# Designing a nanobody against a DUF2528 family protein

One glutamate stood out on the target, a DUF2528 family protein from Gammaproteobacteria: it sat in a loop with three arginines of the starting nanobody gathered around it. Every structure and outcome here reflects a computational model's reading of the interface, and none was measured in a laboratory.

Target sequence: MEIITEQDAFFLVALSASEESSLIELRWEFEKWDHNSIEVTTIIESLIKDGTILLSEREGESFNDYSVNDSLAIAVTWSKSESWNTILFLTEAGDQRWKSEDWGITTMRAKHLMFSNKGSVTHVQ

Starting nanobody (VHH): DVQLVESGGGLVQAGGSLRVSCAASGRRFSNLNMGWFRQAPGKEREFVAAIRWLFGDTYYADSVKGRFTISRDSAKNTVYLQMNSLKPEDTAVYYCAANRKFYIDLGGYPSVYAYWGQGTQVTVSS

Backbone model:
């Protein structure tokens, strides 16, 4: 299982938010990687506190956006979540940051993180 | 939540050109990957082209490579398919499709796209 860096984890959380992933999908994304040396919860909290992401609750076809404080309270459960209805999303500020691609990783690294484990070989030749 | 509206279809002679457009409207358009599929009568819907929002990577079916160009105007949330050197076998209903997931296969199956337009008819006469 490949080891990821703190900056890789920032990218993966932002990517998940750009996809409006549920918390269960976020948990599955991080299960693909060795992140034992990384405080992923702290990264998620940092992105909520700096206005990049928030959480939202899907109720049928509608969404109820959580406040910063409620998002923080819910986000601590991410690693054990079974929820398909609690999602991450990019705020307006987060969308601008995402479009600028200023995540401290190269485009090549970002593509590797996005395309790895899509049913390809687990070992690169 | 996201709606896609195609435009620009029509009748064109073989060897000619046509540009179709797809405009997205609705809720939050961050990182919509967008693509084109087509379906001729009696045939299965087939992939034509896609553009990844992040990085702007483009992908084409072999049957259209070199003749068709997909592009995007991110300010208008619109994608374009420029179709050159058109052949009668390009005749089909062209569907715009979108999804927010970035790792979607470039030769993607229709089932991976969450949002679909109603289609625009392109007819290429011999």
């Amino acid at each position: 299982m490949e080891i990821i860096t703190e900056q890789d984890a920032f990218f993966l959380v932002a990517l998940s938010a750009s996809e409006e992933s549920s918390l269960i999908e976020l948990r599955w994304e991080f299960e693909k990687w060795d992140h034992n040396s990384i405080e992923v919860t702290t990264i998620i909290e940092s992105l909520i506190k700096d206005g990049t992401i928030l959480l939202s609750e899907r109720e049928g076809e509608s969404f109820n956006d959580y406040s910063v404080n409620d998002s923080l309270a819910i986000a601590v459960t991410w690693s054990k979540s079974e929820s398909w209805n609690t999602i991450l999303f990019l705020t307006e500020a987060g969308d601008q940051r995402w479009k600028s691609e200023d995540w401290g990783i190269t485009t090549m690294r970002a593509k590797h993180l996005m395309f790895s484990n899509k049913g390809s070989v687990t070992h690169v030749q | 939540d996201v709606q896609l509206v195609e435009s620009g279809g029509g009748l064109v002679q073989a060897g000619g050109s046509l540009r179709v457009s797809c405009a997205a409207s609705g809720r939050r358009f961050s990182n919509l990957n967008m693509g084109w599929f087509r379906q001729a009568p009696g045939k299965e819907r087939e992939f034509v082209a896609a553009i990844r929002w992040l990085f702007g990577d483009t992908y084409y079916a072999d049957s259209v490579k070199g003749r068709f160009t997909i592009s995007r105007d991110s300010a208008k949330n619109t994608v374009y398919l420029q179709m050159n050197s058109l052949k009668p076998e390009d005749t089909a209903v062209y569907y715009c499709a979108a999804n927010r997931k970035f790792y979607i296969d470039l030769g993607g199956y229709p089932s991976v796209y969450a949002y679909w337009g109603q289609g625009t008819q392109v007819t290429v006469s011999s």

Residues are numbered sequentially along each chain, without an antibody numbering scheme. The glutamate was target E20, and its neighbours were binder R27 and R28 in CDR1 and R100 in CDR3. Binder CDR2 lay against a largely helical surface that included target W98, K99, K111 and M114. Each step mutated the incumbent, the best design up to that point, and was compared with it.

## Step 1: K101Y

With K101Y in CDR3, predicted affinity was far lower. The lysine had formed a salt bridge with target E25, whereas the tyrosine variant could not be placed reliably on the target. A neutral ring probably could not substitute for a positive charge beside this acidic stretch. K101 stayed.

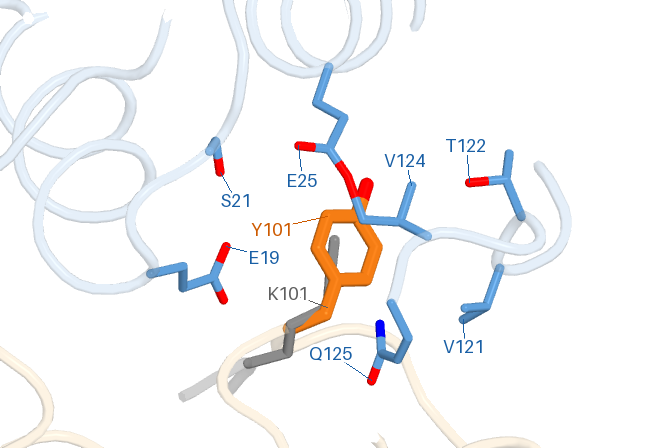
K101Y is shown with the old side chain in gray, the new one in orange, and target residues including E19, S21 and E25 in blue. Only one of the repeated predictions is pictured each time, with dashes for its possible hydrogen bonds; the text goes by what most predictions agree on, which may be fewer bonds.

## Step 2: N31V

The CDR1 mutation N31V left predicted affinity about the same. Asparagine had touched target W98 and hydrogen-bonded to it. Valine rested against target K99 instead, while binder R28 added packing with target E20. These gains may have offset the lost bond, but the mutation was not kept.

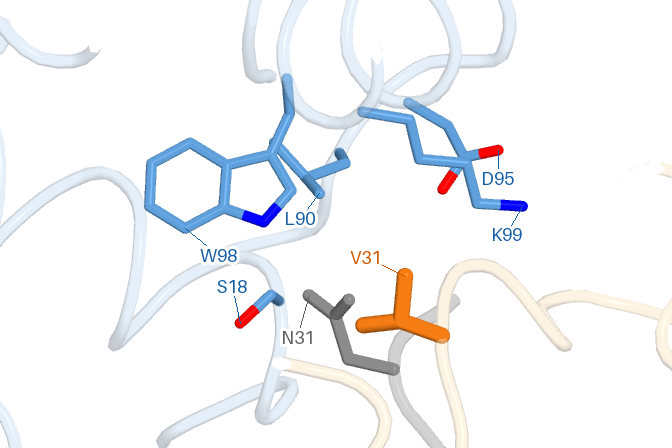
N31V is shown near target D95, W98 and K99.

## Step 3: R100S

R100S, in CDR3, decreased predicted affinity sharply and was dropped. Arginine had lain against target E19 and E20, and with serine no dependable binding arrangement emerged. The short side chain presumably gave up both reach and a charge that complemented the two glutamates.

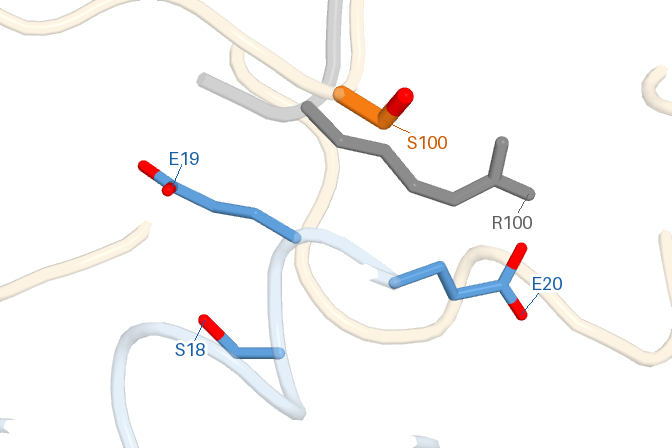
R100S appears beside target S18, E19 and E20.

## Step 4: L54V

After L54V in CDR2, predicted affinity was essentially unchanged. Leucine had reached target F11, W98, E101 and M114. The shorter valine retained only W98 and M114, and binder N31 also stopped packing against W98. The lost contacts apparently mattered little. The incumbent kept L54.

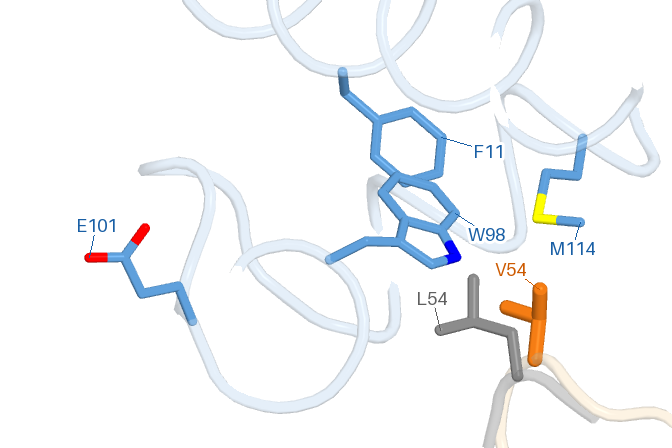
L54V is drawn among target F11, W98, E101 and M114.

## Step 5: R27K/F55L/R100L/Y103W

R27K/F55L/R100L/Y103W altered all three CDRs, and predicted affinity was much lower. Binder R27 had paired with target E20 and D65, F55 had covered a patch around target A110, and R100 had met target E19 and E20. Binder Y103 had no consistent partner. The variant lacked a credible docking position and was discarded. Losing an aromatic ring at 55 and a charge at 100 may have hurt, but no single mutation could be blamed.

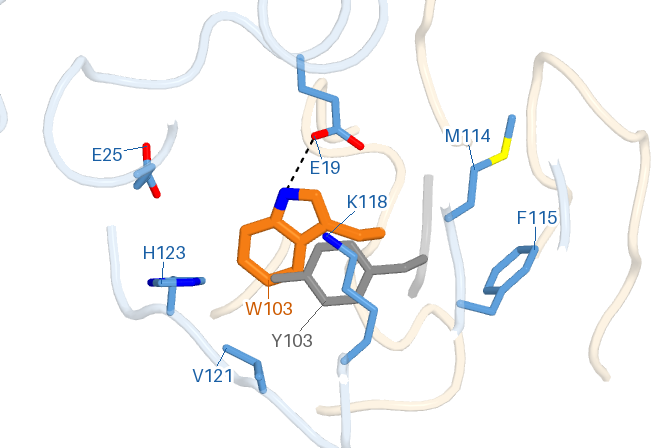
Y103W is shown with nearby target residues including F115, K118 and V121.

## Step 6: R27Q/D57G

Combining CDR1 and CDR2 mutations in R27Q/D57G greatly decreased predicted affinity. Binder R27 had made salt bridges with target E20 and D65, and binder D57 with target K111. With both charges removed, the binding geometry became uncertain. Weaker electrostatic pairing was a plausible cause, though the two effects could not be separated. Neither mutation was kept.

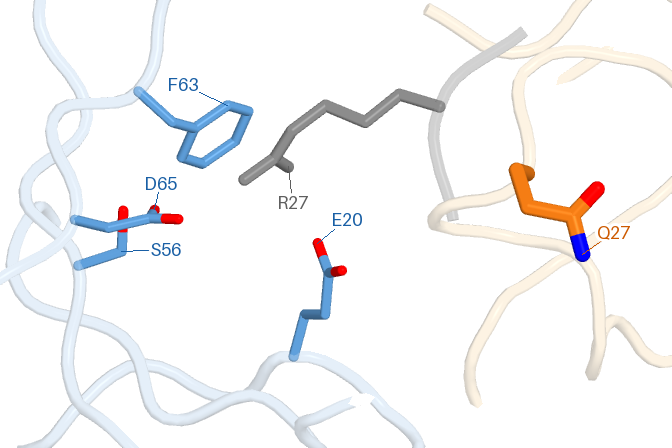
R27Q is overlaid on the earlier design's pose, near target E20, F63 and D65.

## Step 7: F55I

Predicted affinity for F55I, in CDR2, was far lower. Phenylalanine had spread across target E101, T107, A110, K111 and M114, while the isoleucine variant had no well-defined placement. Both side chains are hydrophobic, so this patch seemed to need a broad, flat ring as well as nonpolar character. Isoleucine was rejected.

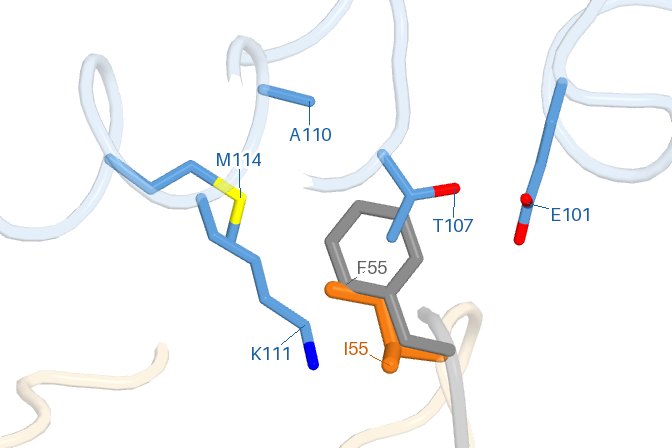
F55I is superimposed on the earlier design's pose, beside target T107, A110, K111 and M114.

## Step 8: R28E/D105A

R28E/D105A, in CDR1 and CDR3, brought a large decrease in predicted affinity. Binder R28 had bridged to target E20 and D65 and leaned on F89, whereas binder D105 had no regular contact. The variant could not be positioned with confidence and was set aside. Repulsion between the new glutamate and the target's acids was a likely reason, although an effect of D105A was not excluded.

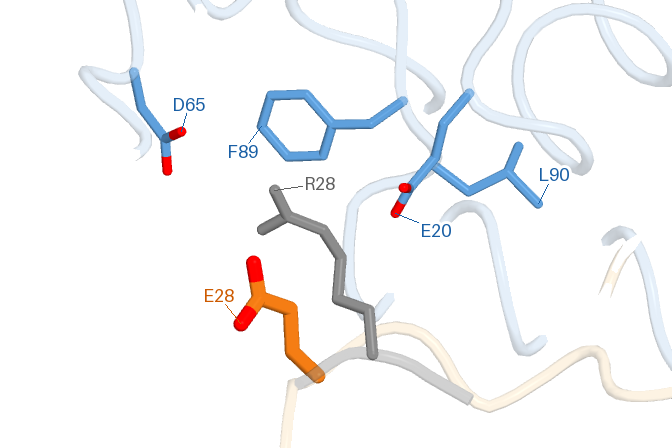
R28E is shown with target E20, D65, F89 and L90.

## Step 9: R27K

On its own, R27K in CDR1 left predicted affinity roughly level. Lysine held neither arginine's salt bridges to target E20 and D65 nor its contact with F63. Binder R28 also lost its bridge to target D65, and binder N31 its packing with target W98. A nearby positive charge may have been enough without those exact pairings. The starting design remained the incumbent.

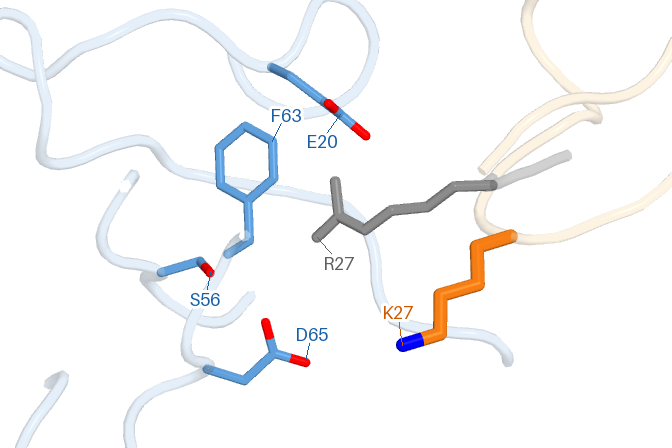
R27K appears near target E20, S56, F63 and D65.

## Step 10: W53E

With W53E in CDR2, predicted affinity was higher. Tryptophan had simply rested on target K99. Glutamate formed a salt bridge with that lysine and a hydrogen bond to target W98, which probably suited the site better than bulk did. Binder N31 and the backbone of S30 also gained hydrogen bonds to target K99, although N31 lost its packing with W98. W53E was carried forward.

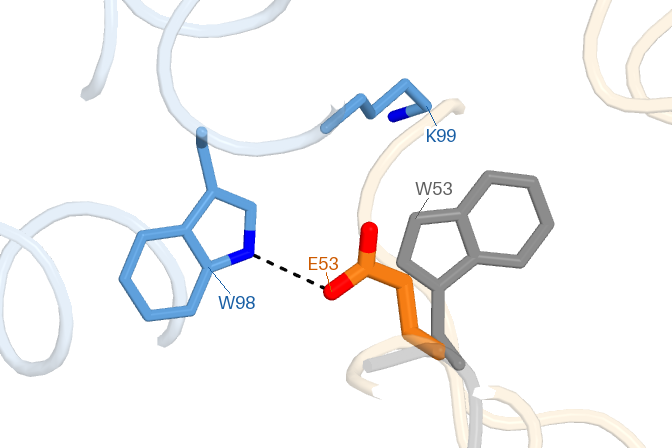
W53E is drawn beside target W98 and K99.

## Step 11: N31I

N31I in CDR1 decreased predicted affinity. In the new incumbent, asparagine hydrogen-bonded to target D95 and K99, whereas isoleucine only touched target S18. Valine had been tolerated in step 2, but N31 then had a different partner, so its polar group may have become more valuable after W53E. N31 was retained.

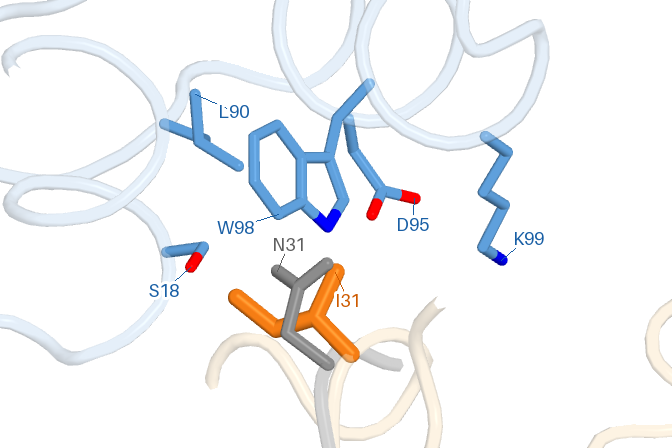
N31I is shown among target S18, D95, W98 and K99.

## Step 12: R52D/F55W/I104P/S111R

R52D/F55W/I104P/S111R, spanning CDR2 and CDR3, increased predicted affinity. Binder W55 lay on target T107, A110 and K111, as phenylalanine had, and touched M114 in place of E101. Binder D52 gave up arginine's contact with target F115, P104 kept target F115 but lost K118, and R111 newly reached target Q125.

Elsewhere, binder E53, K101 and F102 gained contacts with target S18, E19 and L15, respectively. Binder N31 lost its bond to target K99, and L54 parted from target F11 and M114. A benefit from the larger ring would fit step 7, but its share was not isolated. All four mutations entered the incumbent.

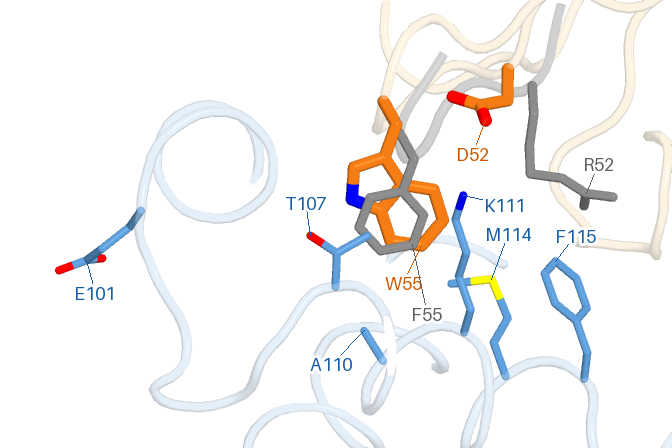
F55W and R52D are shown with target residues including T107, K111, M114 and F115.

## Step 13: N31F/Y109V

For N31F/Y109V, in CDR1 and CDR3, predicted affinity was much lower. Binder position 31 traded a hydrogen bond to target D95 for packing against K99, and V109 lost tyrosine's contacts with target V121 and T122. The nanobody also shifted, and binder S30 and E53 lost hydrogen bonds to target K99 and S18, respectively. Either mutation could have unsettled the interface, and both were discarded.

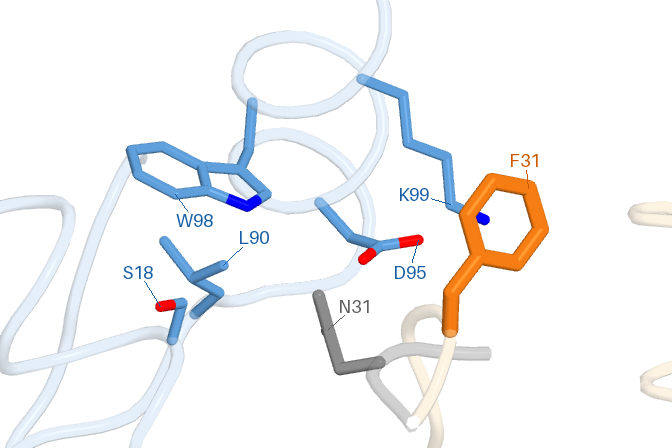
N31F appears near target D95, W98 and K99.

## Step 14: S30D

The CDR1 mutation S30D gave lower predicted affinity. Serine had hydrogen-bonded to target D95. Aspartate preserved the backbone bond to target K99 and added a salt bridge there, but put a negative charge next to D95. Exchanging a hydrogen bond for repulsion apparently outweighed the new bridge, so S30 stayed.

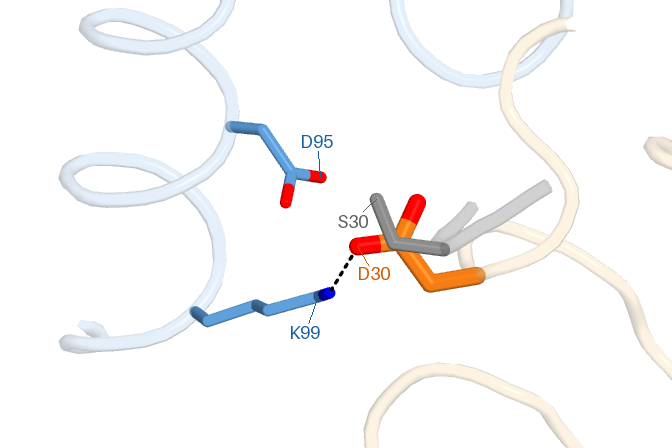
S30D is drawn with target D95 and K99.

## Step 15: G107V

After G107V in CDR3, predicted affinity increased. Glycine had only grazed target V121, and valine had no persistent partner. Binder K101 gained a salt bridge with target E19. However, binder F102 lost contacts with target L15 and E19, and E53 lost its bond to target S18 and came near the like charge of D95. These mixed changes did not clearly explain the gain. V107 joined the incumbent.

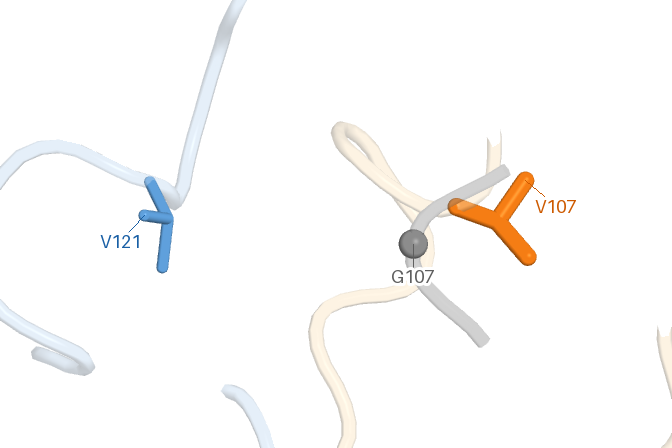
G107V is shown near target V121.

## Step 16: F29A/V112I

Predicted affinity with F29A/V112I, in CDR1 and CDR3, was higher. Neither position touched the target consistently before or after, so the contacts offered no explanation. An indirect effect on loop shape was possible. Both mutations were carried forward.

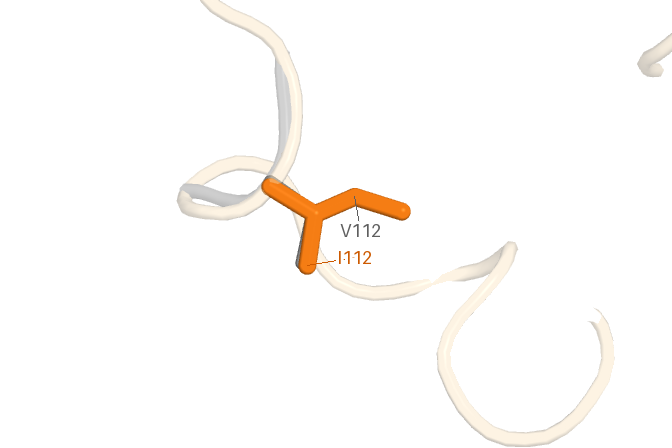
V112I is shown with no target residue close enough to draw.

## Step 17: R27D

R27D reversed a charge in CDR1, and predicted affinity decreased steeply. Aspartate lost arginine's contacts with target E20, D65 and F63, while binder R28 lost hydrogen bonds to the backbone of target S18 and L90. A regained bond between binder N31 and target K99 did not compensate. Lysine had shed the same direct contacts harmlessly in step 9, so repulsion from the acidic patch was the likelier cause. R27 was retained.

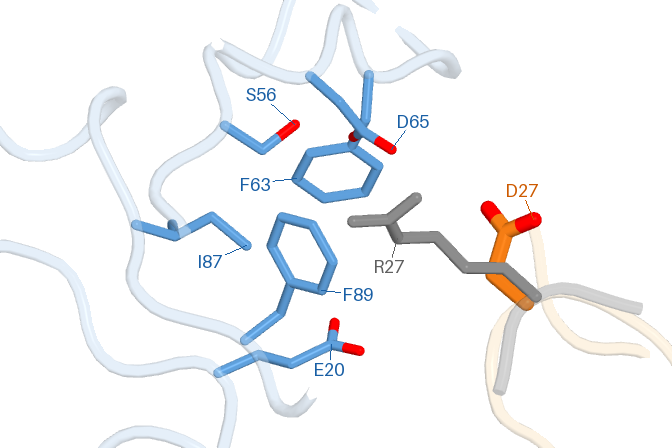
R27D appears with target residues including E20, F63, D65 and F89.

## Step 18: Y103I

Y103I in CDR3 made no appreciable difference to predicted affinity. Tyrosine had by now settled against target K118 and V121. Isoleucine maintained neither contact, and binder K101 lost a hydrogen bond to target S21, suggesting that these interactions contributed little. The incumbent was left as it was.

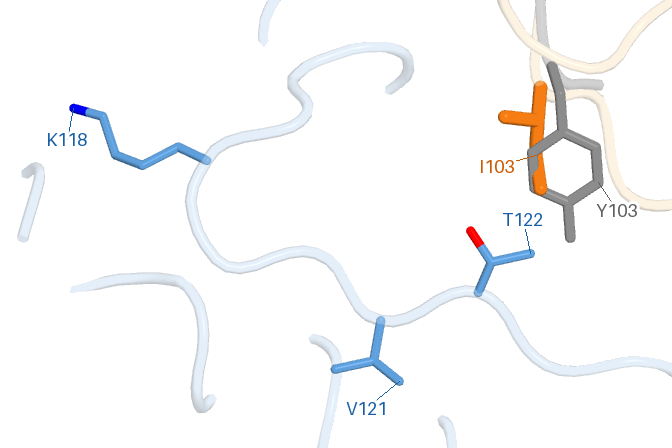
Y103I is drawn beside target K118, V121 and T122.

## The final design

The best design was the incumbent from step 16, carrying F29A/R52D/W53E/F55W/I104P/G107V/S111R/V112I. Its predicted affinity was far higher than that of the start, and its interface was modelled with confidence.

Final sequence: DVQLVESGGGLVQAGGSLRVSCAASGRRASNLNMGWFRQAPGKEREFVAAIDELWGDTYYADSVKGRFTISRDSAKNTVYLQMNSLKPEDTAVYYCAANRKFYPDLVGYPRIYAYWGQGTQVTVSS

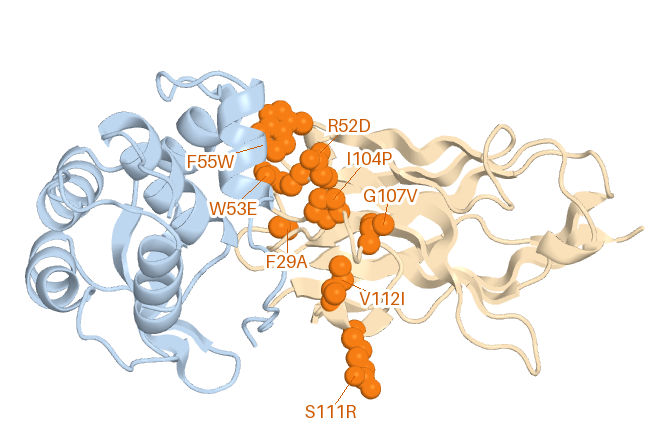
The whole final complex is shown with the target in pale blue, the binder in pale orange, and side chains that differ from the start as orange spheres.

## What this target wants from a binder

The predictions favored positive side chains facing the target's acidic region around E19, E20 and D65. Binder R27, R28, R100 and K101 supplied them, and lysine was tolerated at 27.

Against target D95, W98 and K99, they favored polar partners: serine at binder position 30 and asparagine at 31 for hydrogen bonds, and glutamate at 53 to pair with the lysine. The target patch from T107 to F115 suited an aromatic ring at binder position 55, with binder D57 bridging to target K111 alongside, although D57 was never tested alone. Binder positions 54 and 103 accepted smaller hydrophobic residues, and some gains came at positions with no lasting target contact.

The predictions argued against an acid at binder position 27 or 30, and probably at 28. They also disfavored serine at 100, tyrosine at 101, an aliphatic replacement for the ring at 55, and a bulky hydrophobic residue at 31 once E53 was in place.